Designing a nanobody against a MoaD/ThiS family protein

A tryptophan on one strand of the target is the landmark of this site, which also includes a loop phenylalanine, two arginines and a short helical stretch. The target is a MoaD/ThiS family protein from an Elusimicrobiota bacterium, and the binder is a nanobody (VHH). All structures and binding effects described here are computed predictions, not laboratory measurements.

Target sequence: MIRVLFFAQLAERAGVAEATVPHRPTPGDLLAGRREWAFVKPAGARVAVNRAWSHWDSPLADGDEVAFLPPSTAL

Starting nanobody: QVQLVESGGGLVQAGGSLRLSCAASGNISGIYNVGWYRQTPGSQRELVATILADPRNYAGNTNYVDSVKGRFTISGDNAKNTVYLQMSSLKPEDTAVYYCNLLQADFTRPKVYNYWGQGTQVTVSS

Residues are numbered sequentially along each chain, not by an antibody scheme. At the start, the binder's CDR1 and CDR2 loops gather around target W53, while CDR3 lies against target F7. Each round makes one or two swaps in the working design, the best binder so far.

Round 1. N33, in CDR1, only grazes target R46. What does N33Y do? Prediction: The variant scores above the starting nanobody and becomes the working design. Y33 rests against target W53, S72 and L75 and hydrogen-bonds to the backbone of P70. The larger ring probably fills space that asparagine leaves open, outweighing the loss of a backbone hydrogen bond from binder Y32 to target W53.

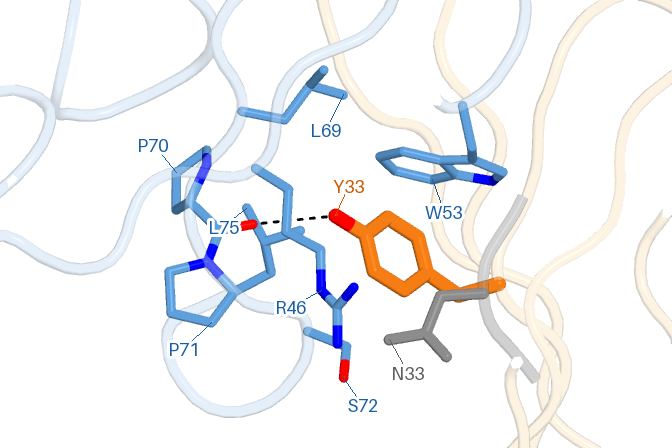
N33Y, with the old side chain gray, the new one orange and target residues, including W53, P70, S72 and L75, blue. In every panel, a dashed line is a polar contact in that particular model; some don't hold up in repeat predictions, and the text doesn't count them.

Round 2. I31, in CDR1, touches target R51, A52, W53 and L69, and V112, in CDR3, now touches target L75. How does I31L/V112F fare? Prediction: It scores above the working design, and both swaps are kept. L31 retains all but L69, while F112 spans target F7, A8, L69, P70 and L75. Binder D54 loses its contact with target A52. The phenyl ring's reach across a nonpolar patch may explain the gain, though neither swap is tested alone.

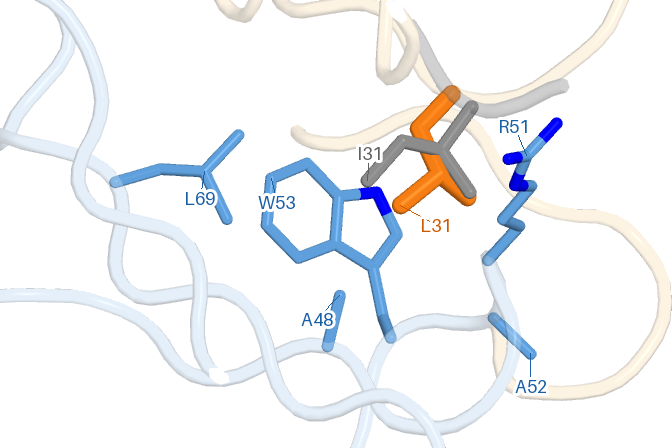
I31L beside target R51, A52, W53 and L69.

Round 3. N57, in CDR2, makes no lasting contact, and P110, in CDR3, sits against target F7 and A17. What follows from N57W/P110W? Prediction: The pair scores below the working design and is dropped. W57 finds no steady partner, and W110 meets target L5, F7, R51, E65 and A67 as the binder shifts. Binder Y33 and Y37 pick up contacts, but L31 loses target R51 and W53, and Y33 loses its bond to target P70. W110 may be competing for the surface that binder F107 already covers.

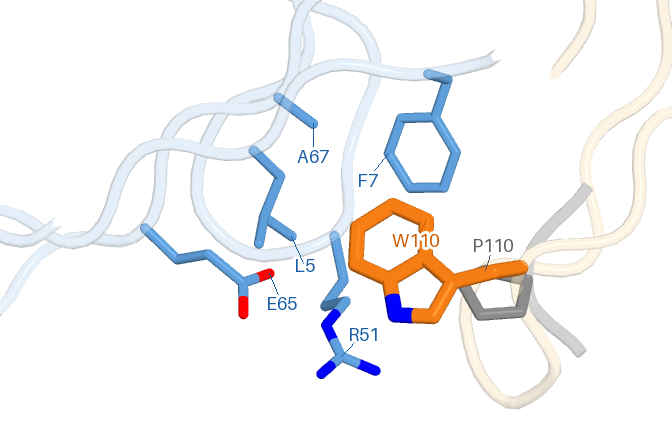
P110W near target L5, F7, R51, E65 and A67, with the old binder laid onto the new pose.

Round 4. N114, in CDR3, has no steady partner on the target. Does N114M matter? Prediction: It scores about level with the working design, so N114 stays. Methionine makes no lasting contact either, which suggests that this position contributes little to the interface.

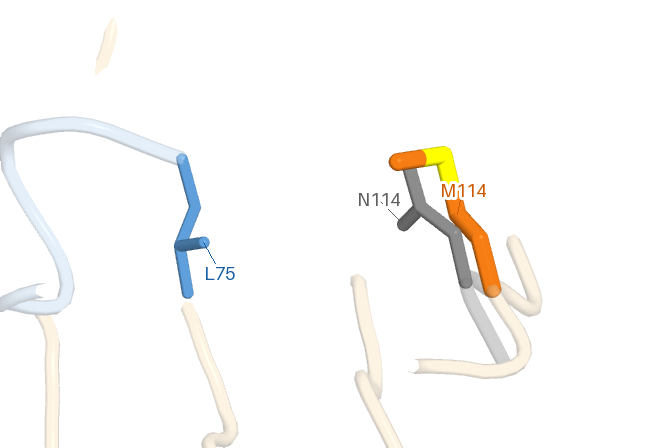
N114M with target L75.

Round 5. D54, in CDR2, lies against target W53 and hydrogen-bonds to its backbone, while F107, in CDR3, covers target L5, F7, R51 and A67. What comes of D54L/F107Q? Prediction: This variant scores far below the working design and is discarded. No reliable bound arrangement emerges. Leucine's side chain cannot make the hydrogen bond, and glutamine puts a polar amide on a mostly nonpolar patch, so either swap could be responsible.

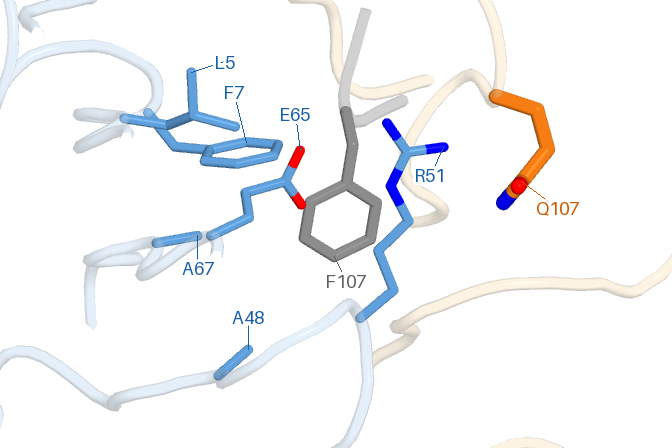
F107Q overlaid on the earlier pose, near target L5, F7, R51 and A67.

Round 6. Binder Y33 now contacts target W53, S72 and the P70 backbone, and R56, in CDR2, brushes target R51 and A52. Where does Y33N/R56Q land? Prediction: It scores far below the working design, which stands. N33 only skims target S72 and L75, and Q56 holds no steady contact. Losing the tyrosine's ring and hydrogen bond is the likelier cause, although R56Q may contribute.

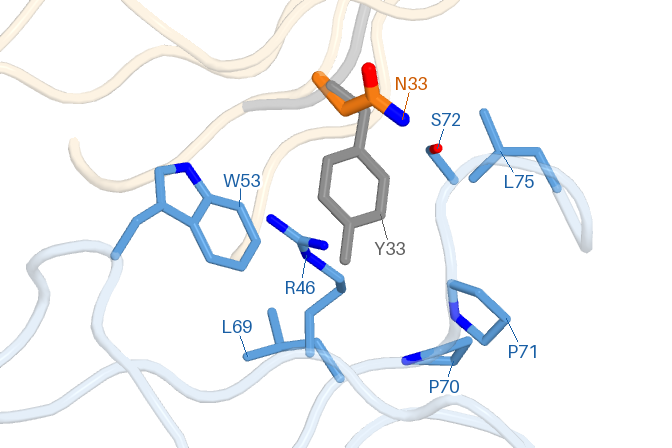
Y33N among target W53, P70, S72 and L75.

Round 7. Binder L31 rests on target R51, A52 and W53, and L52, in CDR2, on target R46 and W53. What is the effect of L31I/L52G? Prediction: The result scores far below the working design, and neither swap is kept. The binder cannot be placed with confidence. Since the starting design accommodates I31, suspicion falls on glycine, which removes a side chain beside target W53 and may loosen the loop.

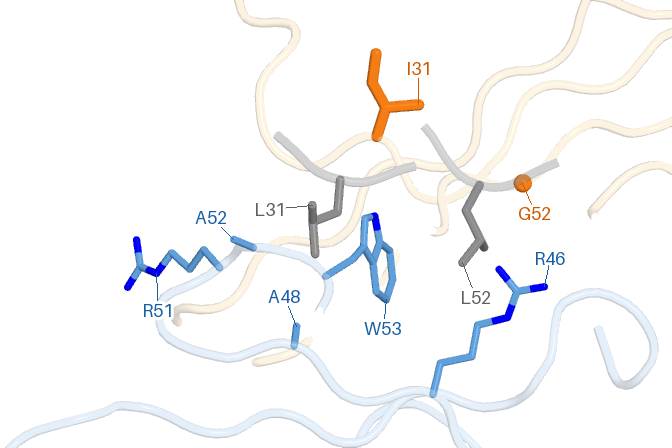
L31I/L52G with target R46, R51, A52 and W53.

Round 8. L103, in CDR3, touches target L75. How does L103F compare? Prediction: The swap scores far below the working design, so leucine remains. With no dependable pose, there are no new contacts to inspect. A rigid, bulkier ring plausibly fits poorly in the space beside target L75.

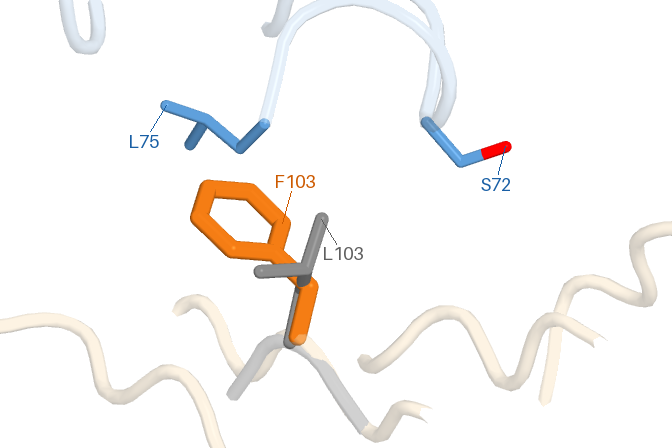
L103F overlaid on the earlier pose, beside target S72 and L75.

Round 9. Binder L31 meets target R51, A52 and W53, and binder F107 meets target L5, F7, R51 and A67. What happens with L31D/F107G? Prediction: Together they score far below the working design and are set aside. The complex has no convincing modelled geometry. Two nonpolar side chains disappear at once, which probably strips packing from both loops, but their shares cannot be separated.

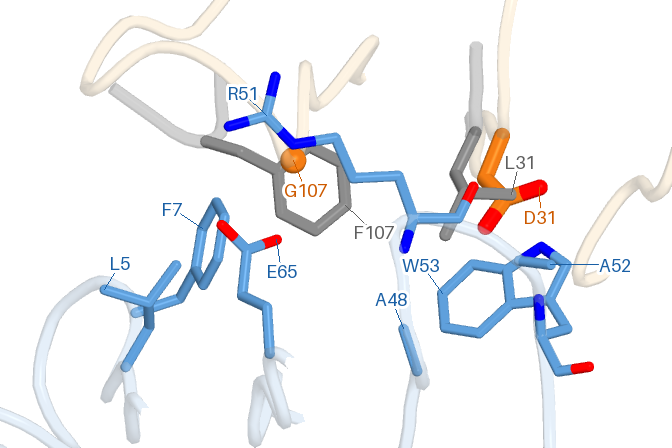
L31D/F107G overlaid on the earlier pose, with target L5, F7, R51 and W53.

Round 10. Binder L103 leans on target L75, and binder F112 on target F7, A8, L69, P70 and L75. What does L103V/F112Y bring? Prediction: It scores far below the working design and goes no further. V103 has no steady contact, and Y112 keeps target F7, A8 and P70 but loses L69 and L75. Binder Y33 gains target R46. A shorter chain and an added hydroxyl seem, between them, to undo the nonpolar packing around target L75.

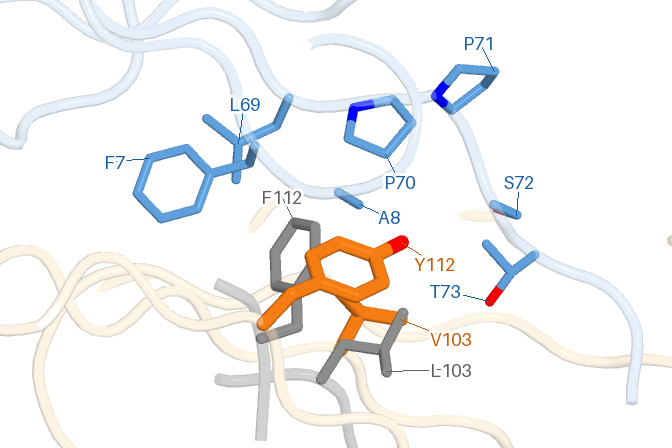
L103V/F112Y near target F7, A8, L69 and P70.

Round 11. Binder Y33 lies against target W53 and S72 and bonds to the P70 backbone. How does Y33L do? Prediction: Leucine scores far below tyrosine, which stays in the working design. L33 reaches only target S72, and binder F112 loses target L75. This single swap suggests that nonpolar character is not enough here, and that tyrosine's ring, hydroxyl or both are needed.

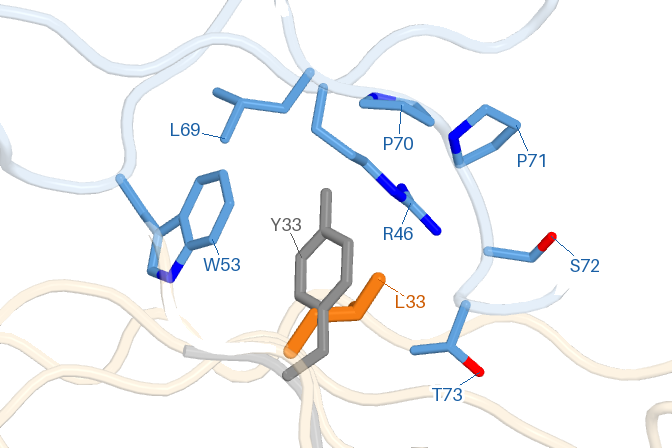
Y33L with target W53, P70 and S72.

Round 12. T50, in CDR2, sits against target S72. What does T50S change? Prediction: The variant scores roughly even with the working design, and T50 is retained. S50 makes only glancing contact with target S72 and T73, while binder Y33 gains target L69 and binder N61 gains target R46. These may offset the missing methyl group.

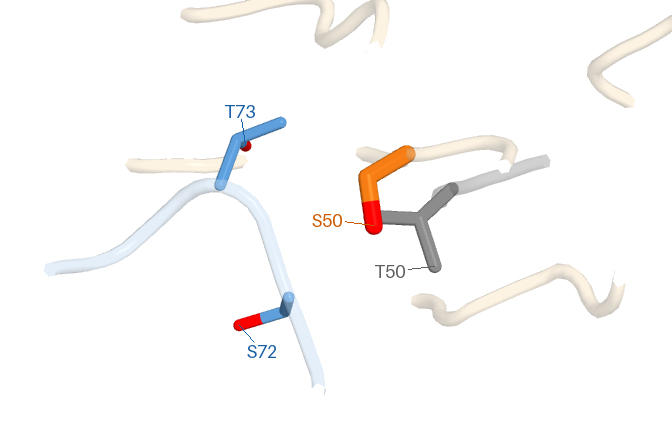
T50S beside target S72 and T73.

Round 13. Binder R56 grazes target R51 and A52, and binder F107 covers target L5, F7, R51 and A67. How does R56Q/F107E turn out? Prediction: The pair scores far below the working design and is not adopted. No trustworthy pose is found. Glutamate could in principle pair with target R51, but trading a ring for a charge on this largely nonpolar patch probably costs more. The part played by R56Q is unresolved.

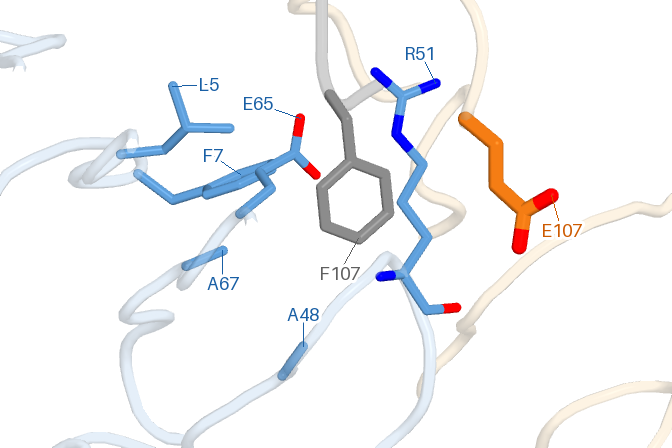
F107E overlaid on the earlier pose, near target L5, F7, R51 and A67.

Round 14. Binder F107 has the same partners, target L5, F7, R51 and A67. What about F107R alone? Prediction: Arginine scores far below phenylalanine, leaving the working design unchanged. One swap is enough to leave the binder without a reliable placement. The patch appears to favor an uncharged ring, a reading that also fits the variants carrying glutamine, glycine and glutamate.

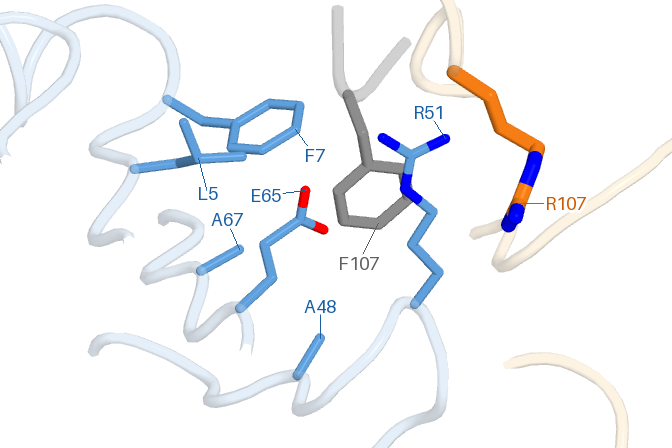
F107R overlaid on the earlier pose, with target L5, F7, R51 and E65.

Round 15. Binder L52 touches target R46 and W53, while binder F107 touches target L5, F7, R51 and A67. Where does L52Y/F107E stand? Prediction: It scores far below the working design and is dropped. The pose is again uncertain. F107E, shared with round 13, could account for this, so little can be concluded about tyrosine at position 52.

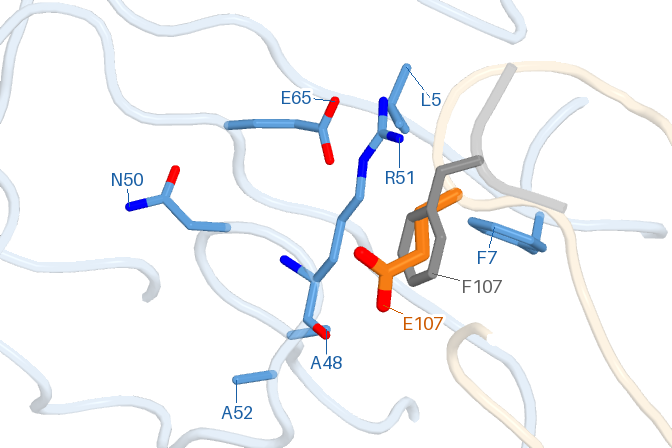
F107E overlaid on the earlier pose, among target L5, F7, R51 and A52.

Round 16. D106, in CDR3, makes slight contact with target F7. What results from D106W? Prediction: The swap scores below the working design, so D106 stays. Tryptophan still only brushes target F7, and binder T108 gains a backbone hydrogen bond to target R3. The contacts do not explain the decline.

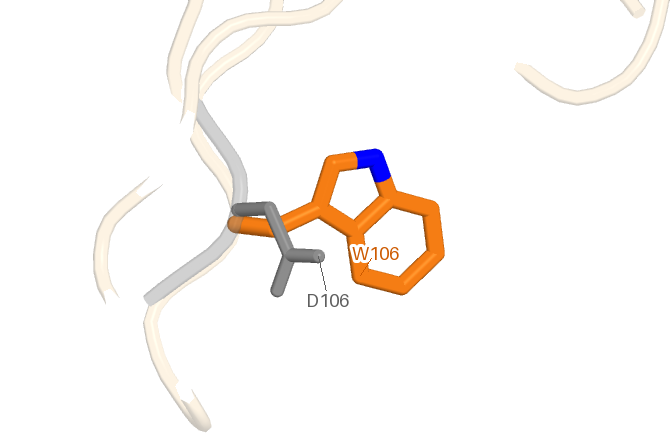
D106W, with no target residue close enough to be drawn.

Round 17. Binder P110 rests on target F7 and A17. How does P110R fare? Prediction: It scores above the working design and is carried forward. R110 lies along target L5, F6, F7 and A17, forms a salt bridge with E18 and makes a backbone-to-backbone hydrogen bond with A8. Binder F107 gives up target L5. Arginine probably suits this spot because its flexible chain can follow the surface to an acidic partner, as the tryptophan of round 3 does not. Replacing proline also frees a backbone NH.

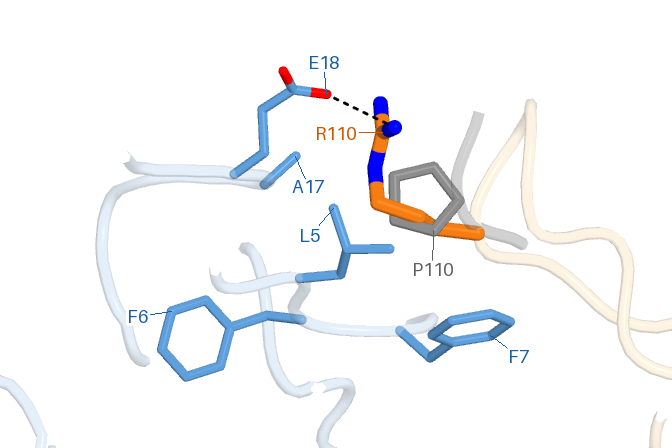
P110R with target L5, F6, F7, A17 and E18.

Round 18. Binder L52 lies against target R46 and W53, and P55, also in CDR2, has no lasting contact. What does L52D/P55D do? Prediction: The pair scores above the working design, and both swaps are kept. D52 forms a salt bridge with target R46 while still touching W53, and D55 has no steady partner. Binder L31, A59 and N61 gain target L69, W53 and R46 respectively, while binder F112 loses target P70. The new charge pair is the likeliest reason, though P55D may also help.

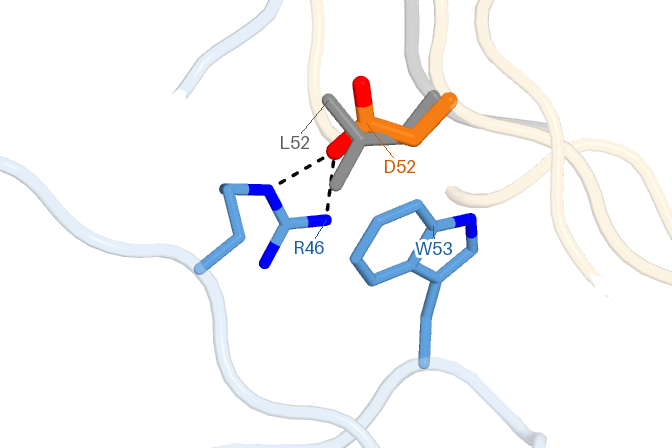
L52D beside target R46 and W53.

The best design overall is the one from round 18, carrying I31L/N33Y/L52D/P55D/P110R/V112F. It scores far above the start, and its interface is predicted with confidence.

Final nanobody: QVQLVESGGGLVQAGGSLRLSCAASGNISGLYYVGWYRQTPGSQRELVATIDADDRNYAGNTNYVDSVKGRFTISGDNAKNTVYLQMSSLKPEDTAVYYCNLLQADFTRRKFYNYWGQGTQVTVSS

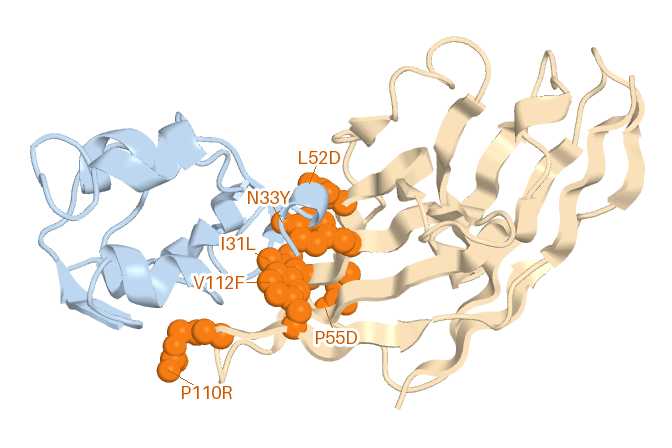
The whole final complex, with the target pale blue, the binder pale orange and the side chains that differ from the start as orange spheres.

The predictions favor a binder that covers both target W53 and target F7. Around W53, they favor a nonpolar side chain such as leucine at binder position 31, and a tyrosine at 33 that also bonds to the target P70 backbone. Binder A53 and D54 add hydrogen bonds to target W53. Around target F7, they favor phenylalanines at binder positions 107 and 112, with leucine at 103 against target L75. Charge is favored where it meets an opposite charge and preserves packing: binder R110 with target E18 and, less certainly, binder D52 with target R46.

The predictions argue against polar, charged or tiny replacements for binder F107, against smaller residues at 33 and probably against glycine at 52. Even modest changes to the binder's 103 and 112 pair can be costly. Bulk alone is no guide, since variants with phenylalanine at 103, tryptophan at 106 or tryptophans at 57 and 110 all lose ground.